# A helical minibinder against flavodoxin

The target was a flavodoxin from Oscillospiraceae: MKIAVRYYTRSGNTKKLAEAIADAVKVDAKDVTIPLMEKADILFLGCSYYAFDVDEAVKNFISENRKNIGKIVCFGTSAMMKSMIKPVKKVADAAGVQVAKDDFHCKGSFGPMHKGKPDENDLKRAADFAKMIMEQ

The starting binder had 71 residues: GEIEEFEKKFEELKDQVFDLYLKKFGEEPDEEIDDEFEEFKNAIIEEGKKGNPAFRRFALRYLKIAIKRLQ

Modelled complex:
């Protein structure tokens, strides 16, 4: 089984999650500017959810790397939403890429909100999530 | 005052976000979203009282960006 971790981050919040996940599944975390050079059976794709959508860089990564993605497992941070699988799934469906129903999300620091998030407990939860996905 | 004007505009933009979200995704945001927006609004007001009124513009800009993305 081949695993990759890719992330987009606005302020470093999602990068923290990506590194915890990558550590748990024993790969390097790389940002979405680094293409998939070989097929990943599972791609953990990290999003910084801002204003109810994900960045164009995430959308472009899915489209450009579609042939090397077996299944996307979403993770991310947000200020006020629990999950934004829907924006990712819209792009992935158009590209013919499967998106897992399970995702990981937590709060990230945002203006005066959620200072200190993601915290160490969030990182542990992200790592545990990644291990659970590997056991499926 | 300035706080009342902010609250009125905040609620107006929030309502537009909710309407557009429903149109785009066919469902309402999660049940906790109202409480989260209230927490956000109140945190911005408190920062203004502490001498950081620019956070009000930050919040309104964020909602306007959300409206554009949901259209």
């Amino acid at each position: 089984m081949k695993i990759a971790v890719r992330y987009y981050t606005r302020s470093g919040n999602t990068k923290k999650l990506a590194e915890a996940i990558a550590d748990a599944v024993k790969v390097d975390a790389k940002d979405v500017t680094i293409p998939l050079m070989e097929k990943a059976d599972i791609l953990f794709l990290g999003c910084s959810y801002y204003a109810f959508d994900v960045d164009e860089a995430v959308k472009n990564f899915i489209s450009e790397n579609r042939k090397n993605i077996g299944k996307i497992v979403c993770f991310g941070t947000s200020a006020m939403m629990k999950s934004m699988i829907k924006p990712v799934k819209k792009v992935a469906d158009a590209a013919g890429v499967q998106v897992a129903k399970d995702d990981f999300h937590c709060k990230g620091s945002f203006g005066p909100m959620h200072k200190g998030k993601p915290d160490e407990n969030d990182l542990k939860r992200a790592a545990d999530f990644a291990k659970m996905i590997m056991e499926q | 005052g300035e706080i009342e004007e902010f609250e009125k505009k905040f609620e107006e933009l929030k309502d537009q976000v909710f309407d557009l979200y429903l149109k785009k995704f066919g469902e309402e945001p999660d049940e906790e979203i109202d409480d989260e927006f209230e927490e956000f609004k109140n945190a911005i007001i408190e920062e203004g009282k502490k001498g950081n009124p620019a956070f009000r513009r930050f919040a309104l800009r964020y909602l306007k960006i959300a409206i554009k993305r949901l259209q």

The site consisted mostly of target loops. One carried Tyr50, Ala51, Phe52 and Asp53, another held Met80, Met81 and Lys82, and a third ran from Phe110 to His114. Lys86, Pro87 and Lys90 lay on a neighbouring helix, and Lys107 on a strand. The binder met this surface with three helices.

Each trial made substitutions in the parent, the best binder so far, and was compared with it. All structures and binding effects here were computed, and however plausible they seem, none was measured.

## The target's helix and the Phe52 loop

Trial 1 put tryptophan in place of Phe25, in the binder's first helix, and outperformed the parent in silico. Phenylalanine had rested against the target's Lys86, whereas tryptophan also reached Pro87 and Lys90. Its broader ring probably covered more of the proline and the lysines' hydrocarbon stems. Trp25 was carried forward.

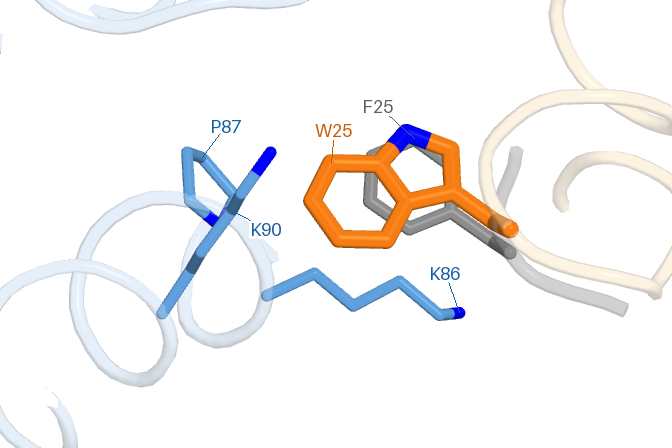
Tryptophan in place of Phe25 beside target Lys86, Pro87 and Lys90, with the old side chain gray, the new one orange and the target's residues blue. The close-ups each come from a single predicted structure, whose polar contacts are dashed; a bond that most other predictions lack is treated as absent in the text.

Trial 2, with valine in place of Tyr62 and isoleucine in place of Ala66 in the third helix, ranked worse. Tyr62 had spanned the target's Tyr50, Ala51, Met80 and Phe110 and hydrogen-bonded to the backbone of Ala51. Valine reached only Phe110, while Ile66 kept target Phe52 but lost Ala51. Removing a ring that bridged three loops was a likely cost, although neither substitution was tested alone.

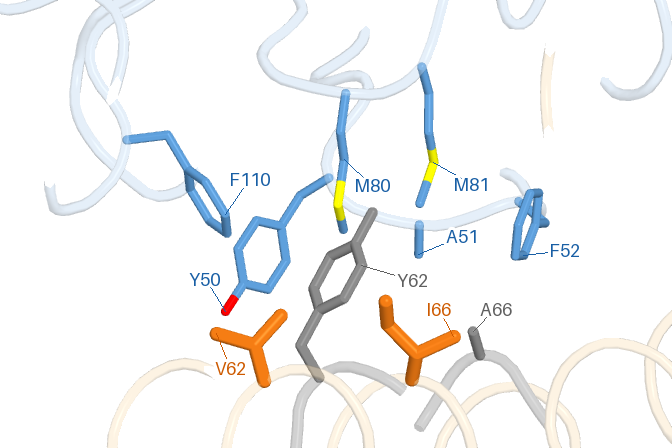
Valine in place of Tyr62 and isoleucine in place of Ala66, with target Tyr50, Ala51, Phe52, Met80 and Phe110.

## Around the target's Met80 and Pro112

In trial 3, glutamine in place of both Glu32 and Phe37, with tyrosine in place of Phe55, was predicted to bind more weakly. Neutral Gln32 still touched the target's Lys82 but gave up the salt bridge. Gln37 only grazed target Phe52 and Met80, where the ring had packed, while Tyr55 preserved the contacts with target Gly111 and Pro112. The two second-helix glutamines therefore seemed the likelier causes.

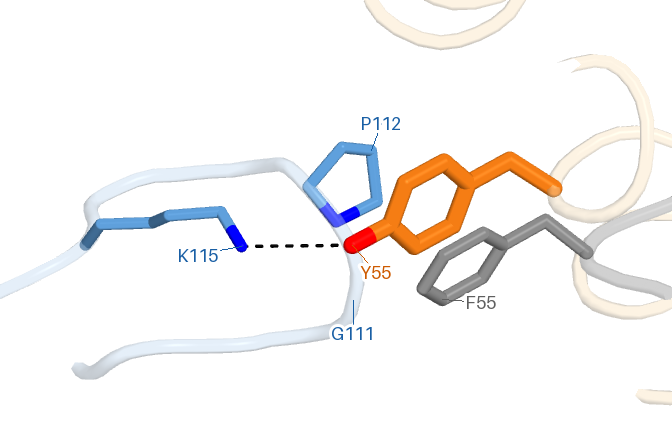
Tyrosine in place of Phe55 near target Gly111, Pro112 and Lys115.

Trial 4 combined glutamine in place of Trp25, proline in place of Ile44 and glycine in place of Phe58, and ranked far worse. In the parent, Trp25 had covered the target's helix, Ile44 had met its Pro112, and Phe58 its Phe110 and Gly111. The variant could not be placed reliably, so its contacts were unknown. Three hydrophobic side chains had gone at once, and proline and glycine may also have destabilized the binder's helices.

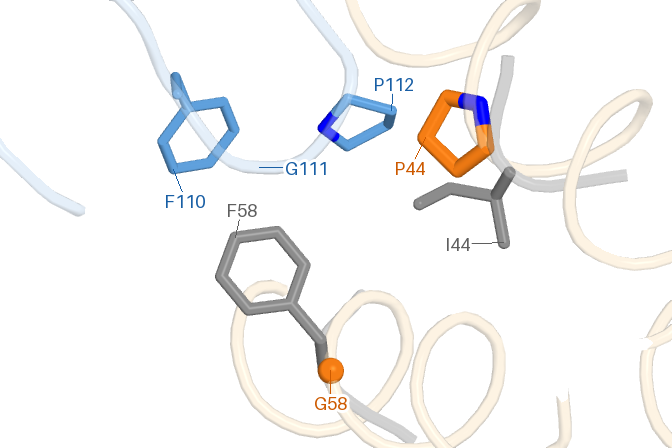
Glycine in place of Phe58 and proline in place of Ile44, laid onto the parent's pose beside target Phe110, Gly111 and Pro112.

Arginine in place of Phe37, the only substitution in trial 5, was predicted to be severely damaging. Again no trustworthy binding arrangement emerged. Phe37 had lain against the target's Phe52 and Met80, nonpolar neighbours that offer little to a charged group. Together with the earlier glutamine, this suggested that the position needed a hydrophobic side chain.

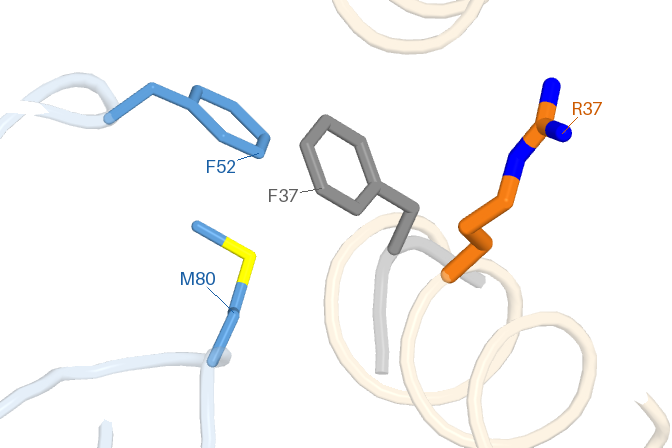
Arginine in place of Phe37, laid onto the parent's pose beside target Phe52 and Met80.

Trial 6 placed asparagine in place of Asp30, in a binder loop, and alanine in place of Ile33, in the second helix; it underperformed in silico. Asp30 had only brushed the target's Met81 and Lys82, but Ile33 had packed against its Met80 and Met81. Neither replacement held a lasting contact. The binder shifted, and its Glu36 lost target Met80 and Lys107, perhaps because alanine was too short to brace this region.

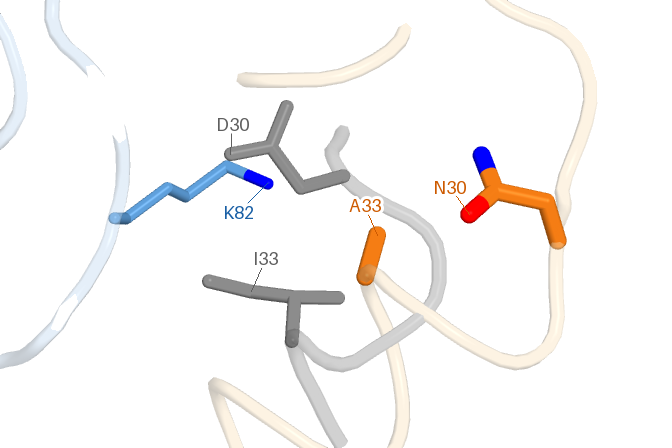
Alanine in place of Ile33 and asparagine in place of Asp30 near target Lys82, with the old binder laid onto the new pose.

## The third helix and its neighbours

Predicted binding was reduced in trial 7, with glutamine in place of Arg69 and methionine in place of Leu70. Arg69 had hydrogen-bonded to the backbone of the target's Tyr50 and lain against Ala51 and Asp53. The shorter, uncharged glutamine lost that bond and only skimmed the loop. Met70 met target Phe52 as leucine had, which pointed to the arginine's loss without proving it responsible.

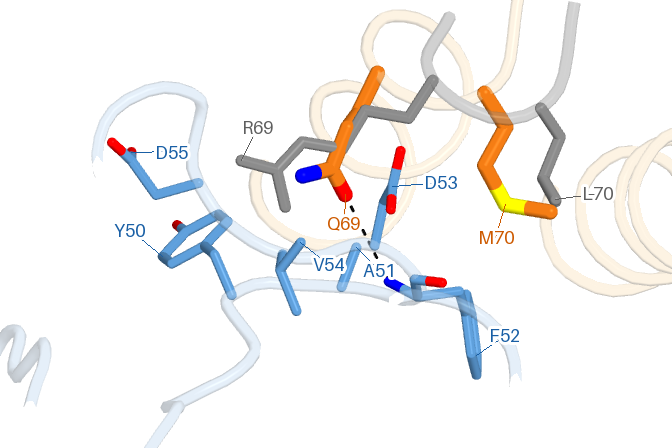
Glutamine in place of Arg69 and methionine in place of Leu70 along the target loop from Tyr50 to Asp55.

Trial 8 introduced methionine in place of both Glu36 and Phe58, and was predicted to be advantageous. Met36, in the second helix, kept the contact with the target's Met80 while giving up a salt bridge to Lys107. Met58, in the third, met target Phe110 and Gly111 as the ring had. A nonpolar neighbour may have suited Met80 better than a carboxylate, but the credit could not be divided. Both methionines entered the parent.

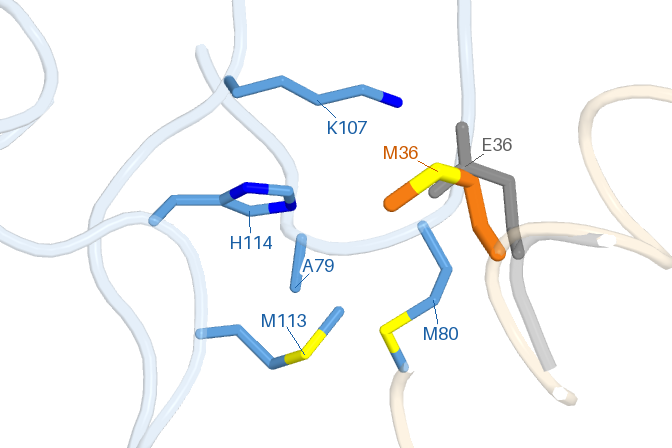
Methionine in place of Glu36 among target Ala79, Met80, Lys107, Met113 and His114.

With arginine in place of Lys64, trial 9 left predicted binding essentially unchanged. Neither side chain made a persistent contact with the target, and the positive charge was conserved, so there was probably little for the interface to register. The parent kept Lys64.

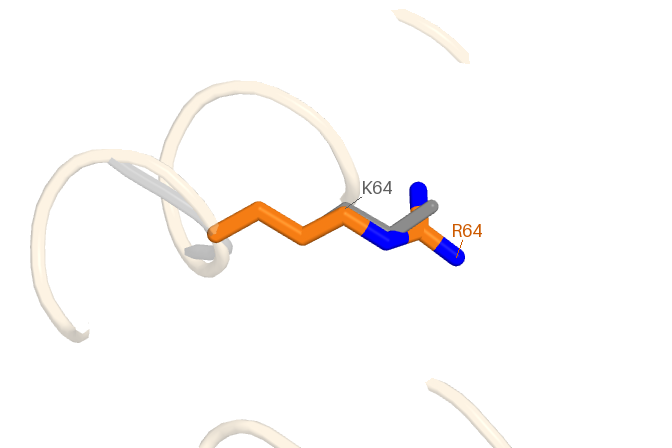
Arginine in place of Lys64, with no target residue near enough to be drawn.

## The first helix and the following loop

Alanine in place of Val17 ranked better in trial 10. Both side chains touched the target's Phe52, but with alanine present, the binder's Phe18 reached that ring too. The binder's Glu32 also gained packing against target Lys82. Trimming the valine may have let Phe52 settle more fully against the first helix. Ala17 was retained.

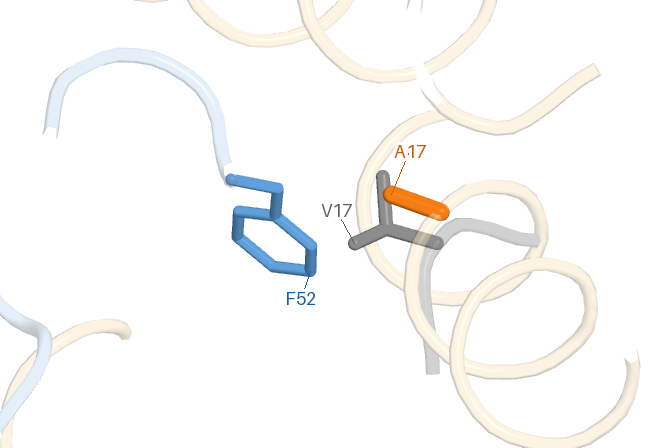
Alanine in place of Val17 beside target Phe52.

Trial 11 brought tyrosine in place of Phe18, leucine in place of Lys24 and valine in place of Pro29, and was predicted to bind more tightly. Tyr18 maintained the packing on the target's Phe52, and Val29 made a faint contact there that proline had lacked. Lys24 had sat near target Lys90, so neutral leucine, though hardly touching it, plausibly relieved a repulsion. All three were carried forward, their separate contributions unresolved.

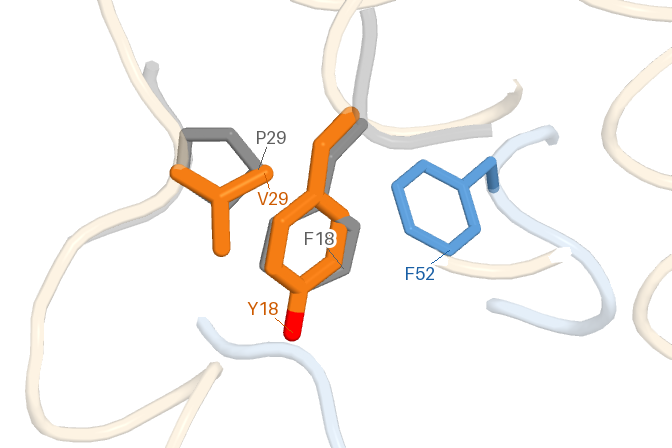
Tyrosine in place of Phe18 and valine in place of Pro29 around target Phe52.

In trial 12, phenylalanine in place of Leu24 and isoleucine in place of Glu32 underperformed by a wide margin in silico. Phe24 grazed the target's Lys90 just as leucine had. Ile32 could not form the salt bridge to target Lys82, and the binder's Asp30 lost its own bridge to that lysine. As with Gln32 earlier, losing the charge pairing was a plausible cause, though not an isolated one.

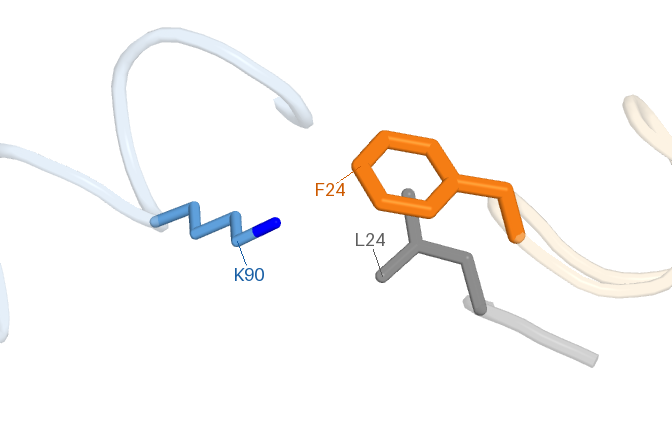
Phenylalanine in place of Leu24 near target Lys90.

## The second and third helices against the loops

Glutamate in place of Phe40, in trial 13, greatly reduced predicted binding. The ring had packed against the target's Met80, Phe110 and Met113. Glutamate kept Met80 and gained a salt bridge to target Lys107 and a hydrogen bond to His114, but the binder shifted and its Asp30 and Glu32 lost their bridges to target Lys82. The new polar contacts apparently could not repay the loss of hydrophobic packing.

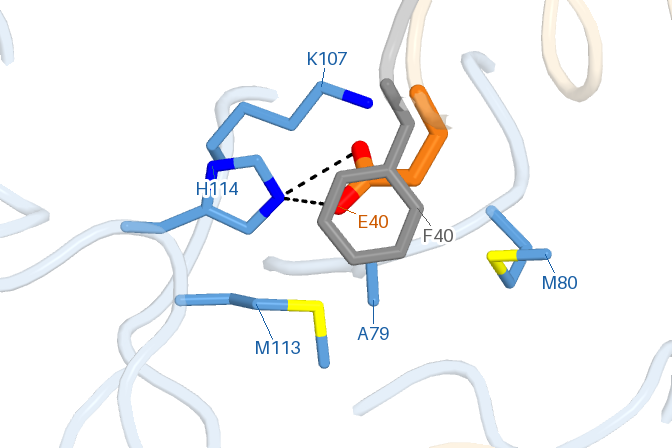
Glutamate in place of Phe40 near target Met80, Lys107, Met113 and His114, with the old binder laid onto the new pose.

Trial 14, with threonine in place of Ile65, ranked far worse. Isoleucine had rested on the target's Ala51, which the smaller, polar threonine did not hold. One helical turn away, the binder's Arg69 moved against target Tyr50, losing its packing on Ala51 and Asp53 and its hydrogen bond to the Asp53 backbone. Ile65 may thus have helped position the arginine.

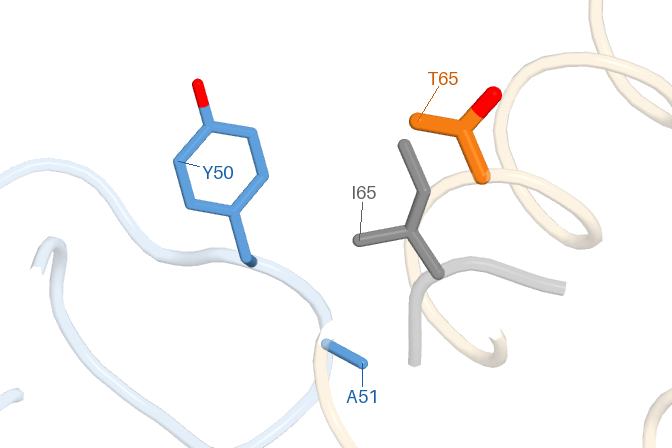
Threonine in place of Ile65 beside target Tyr50 and Ala51.

Serine in place of Glu39 and histidine in place of Arg69 were predicted to be strongly damaging together in trial 15. Serine scarcely reached the target's Met113, against which glutamate had packed. Histidine made a hydrogen bond to the backbone of target Ala51, but gave up arginine's bonds to the Tyr50 and Asp53 backbones and its packing on that loop. Like glutamine, it may have lacked the necessary reach, though the serine could also have contributed.

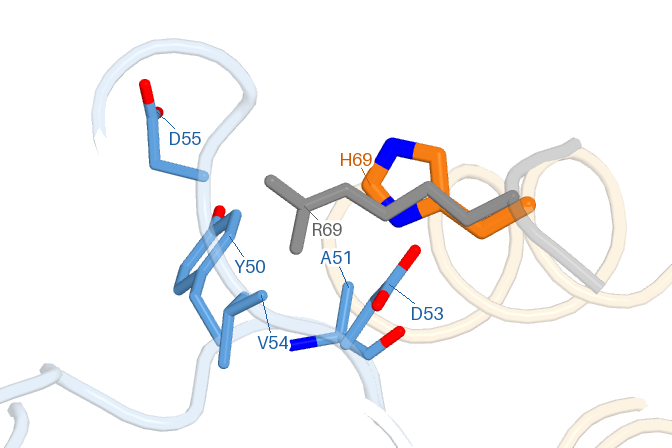
Histidine in place of Arg69 beside target Tyr50, Ala51 and Asp53.

Trial 16 paired serine in place of Arg61 with phenylalanine in place of Tyr62, and was predicted to bind much more weakly. Position 61 had no stable target contact either way. Phe62 kept most of tyrosine's packing but lost target Phe52 and, lacking a hydroxyl, the hydrogen bond to the Ala51 backbone. That bond, also absent with valine, probably mattered, although an indirect effect of Ser61 could not be excluded.

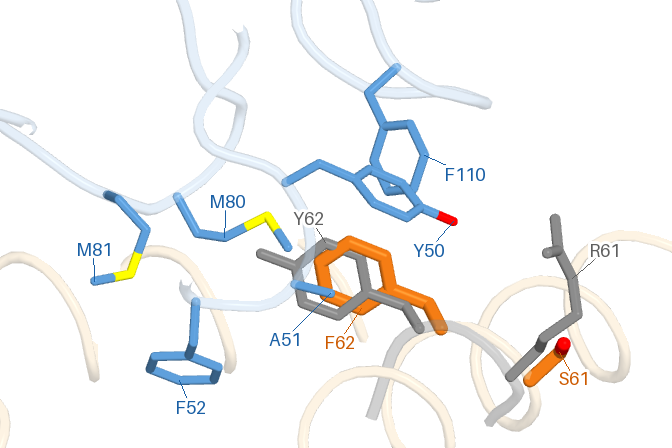
Phenylalanine in place of Tyr62 and serine in place of Arg61, with target Tyr50, Ala51, Phe52, Met80 and Phe110.

## What the interface favored

The best design came from trial 11 and carried Ala17, Tyr18, Leu24, Trp25, Val29, Met36 and Met58. It ranked far better than the starting binder, and its interface was predicted with confidence.

Its sequence was: GEIEEFEKKFEELKDQAYDLYLKLWGEEVDEEIDDMFEEFKNAIIEEGKKGNPAFRRMALRYLKIAIKRLQ

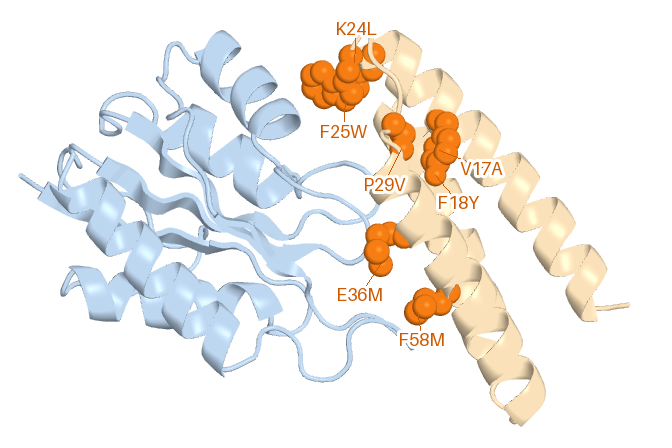
The final complex, with the target pale blue, the binder pale orange and side chains that differ from the start shown as orange spheres.

The predictions favored a hydrophobic centre, with binder Phe37 and Phe40 covering the target's Phe52, Met80, Phe110 and Met113. Single substitutions also supported tryptophan at binder position 25 against the target's helix, a small residue at 17 beside its Phe52, and isoleucine at 65 against its Ala51.

Less directly, combined substitutions favored binder Tyr62 and Arg69 for hydrogen bonds to the target's loop backbone, Ile33 against its Met81, and an acidic residue at 32 facing its Lys82. Methionines suited binder positions 36 and 58, and leucine suited 24.

The predictions argued against charge at binder positions 37 and 40, even where it bought a salt bridge, and against a smaller, polar residue at 65. More tentatively, they disfavored removing the hydroxyl of Tyr62, shortening Arg69, placing a positive charge beside the target's Lys90, and putting proline or glycine within the binder's helices.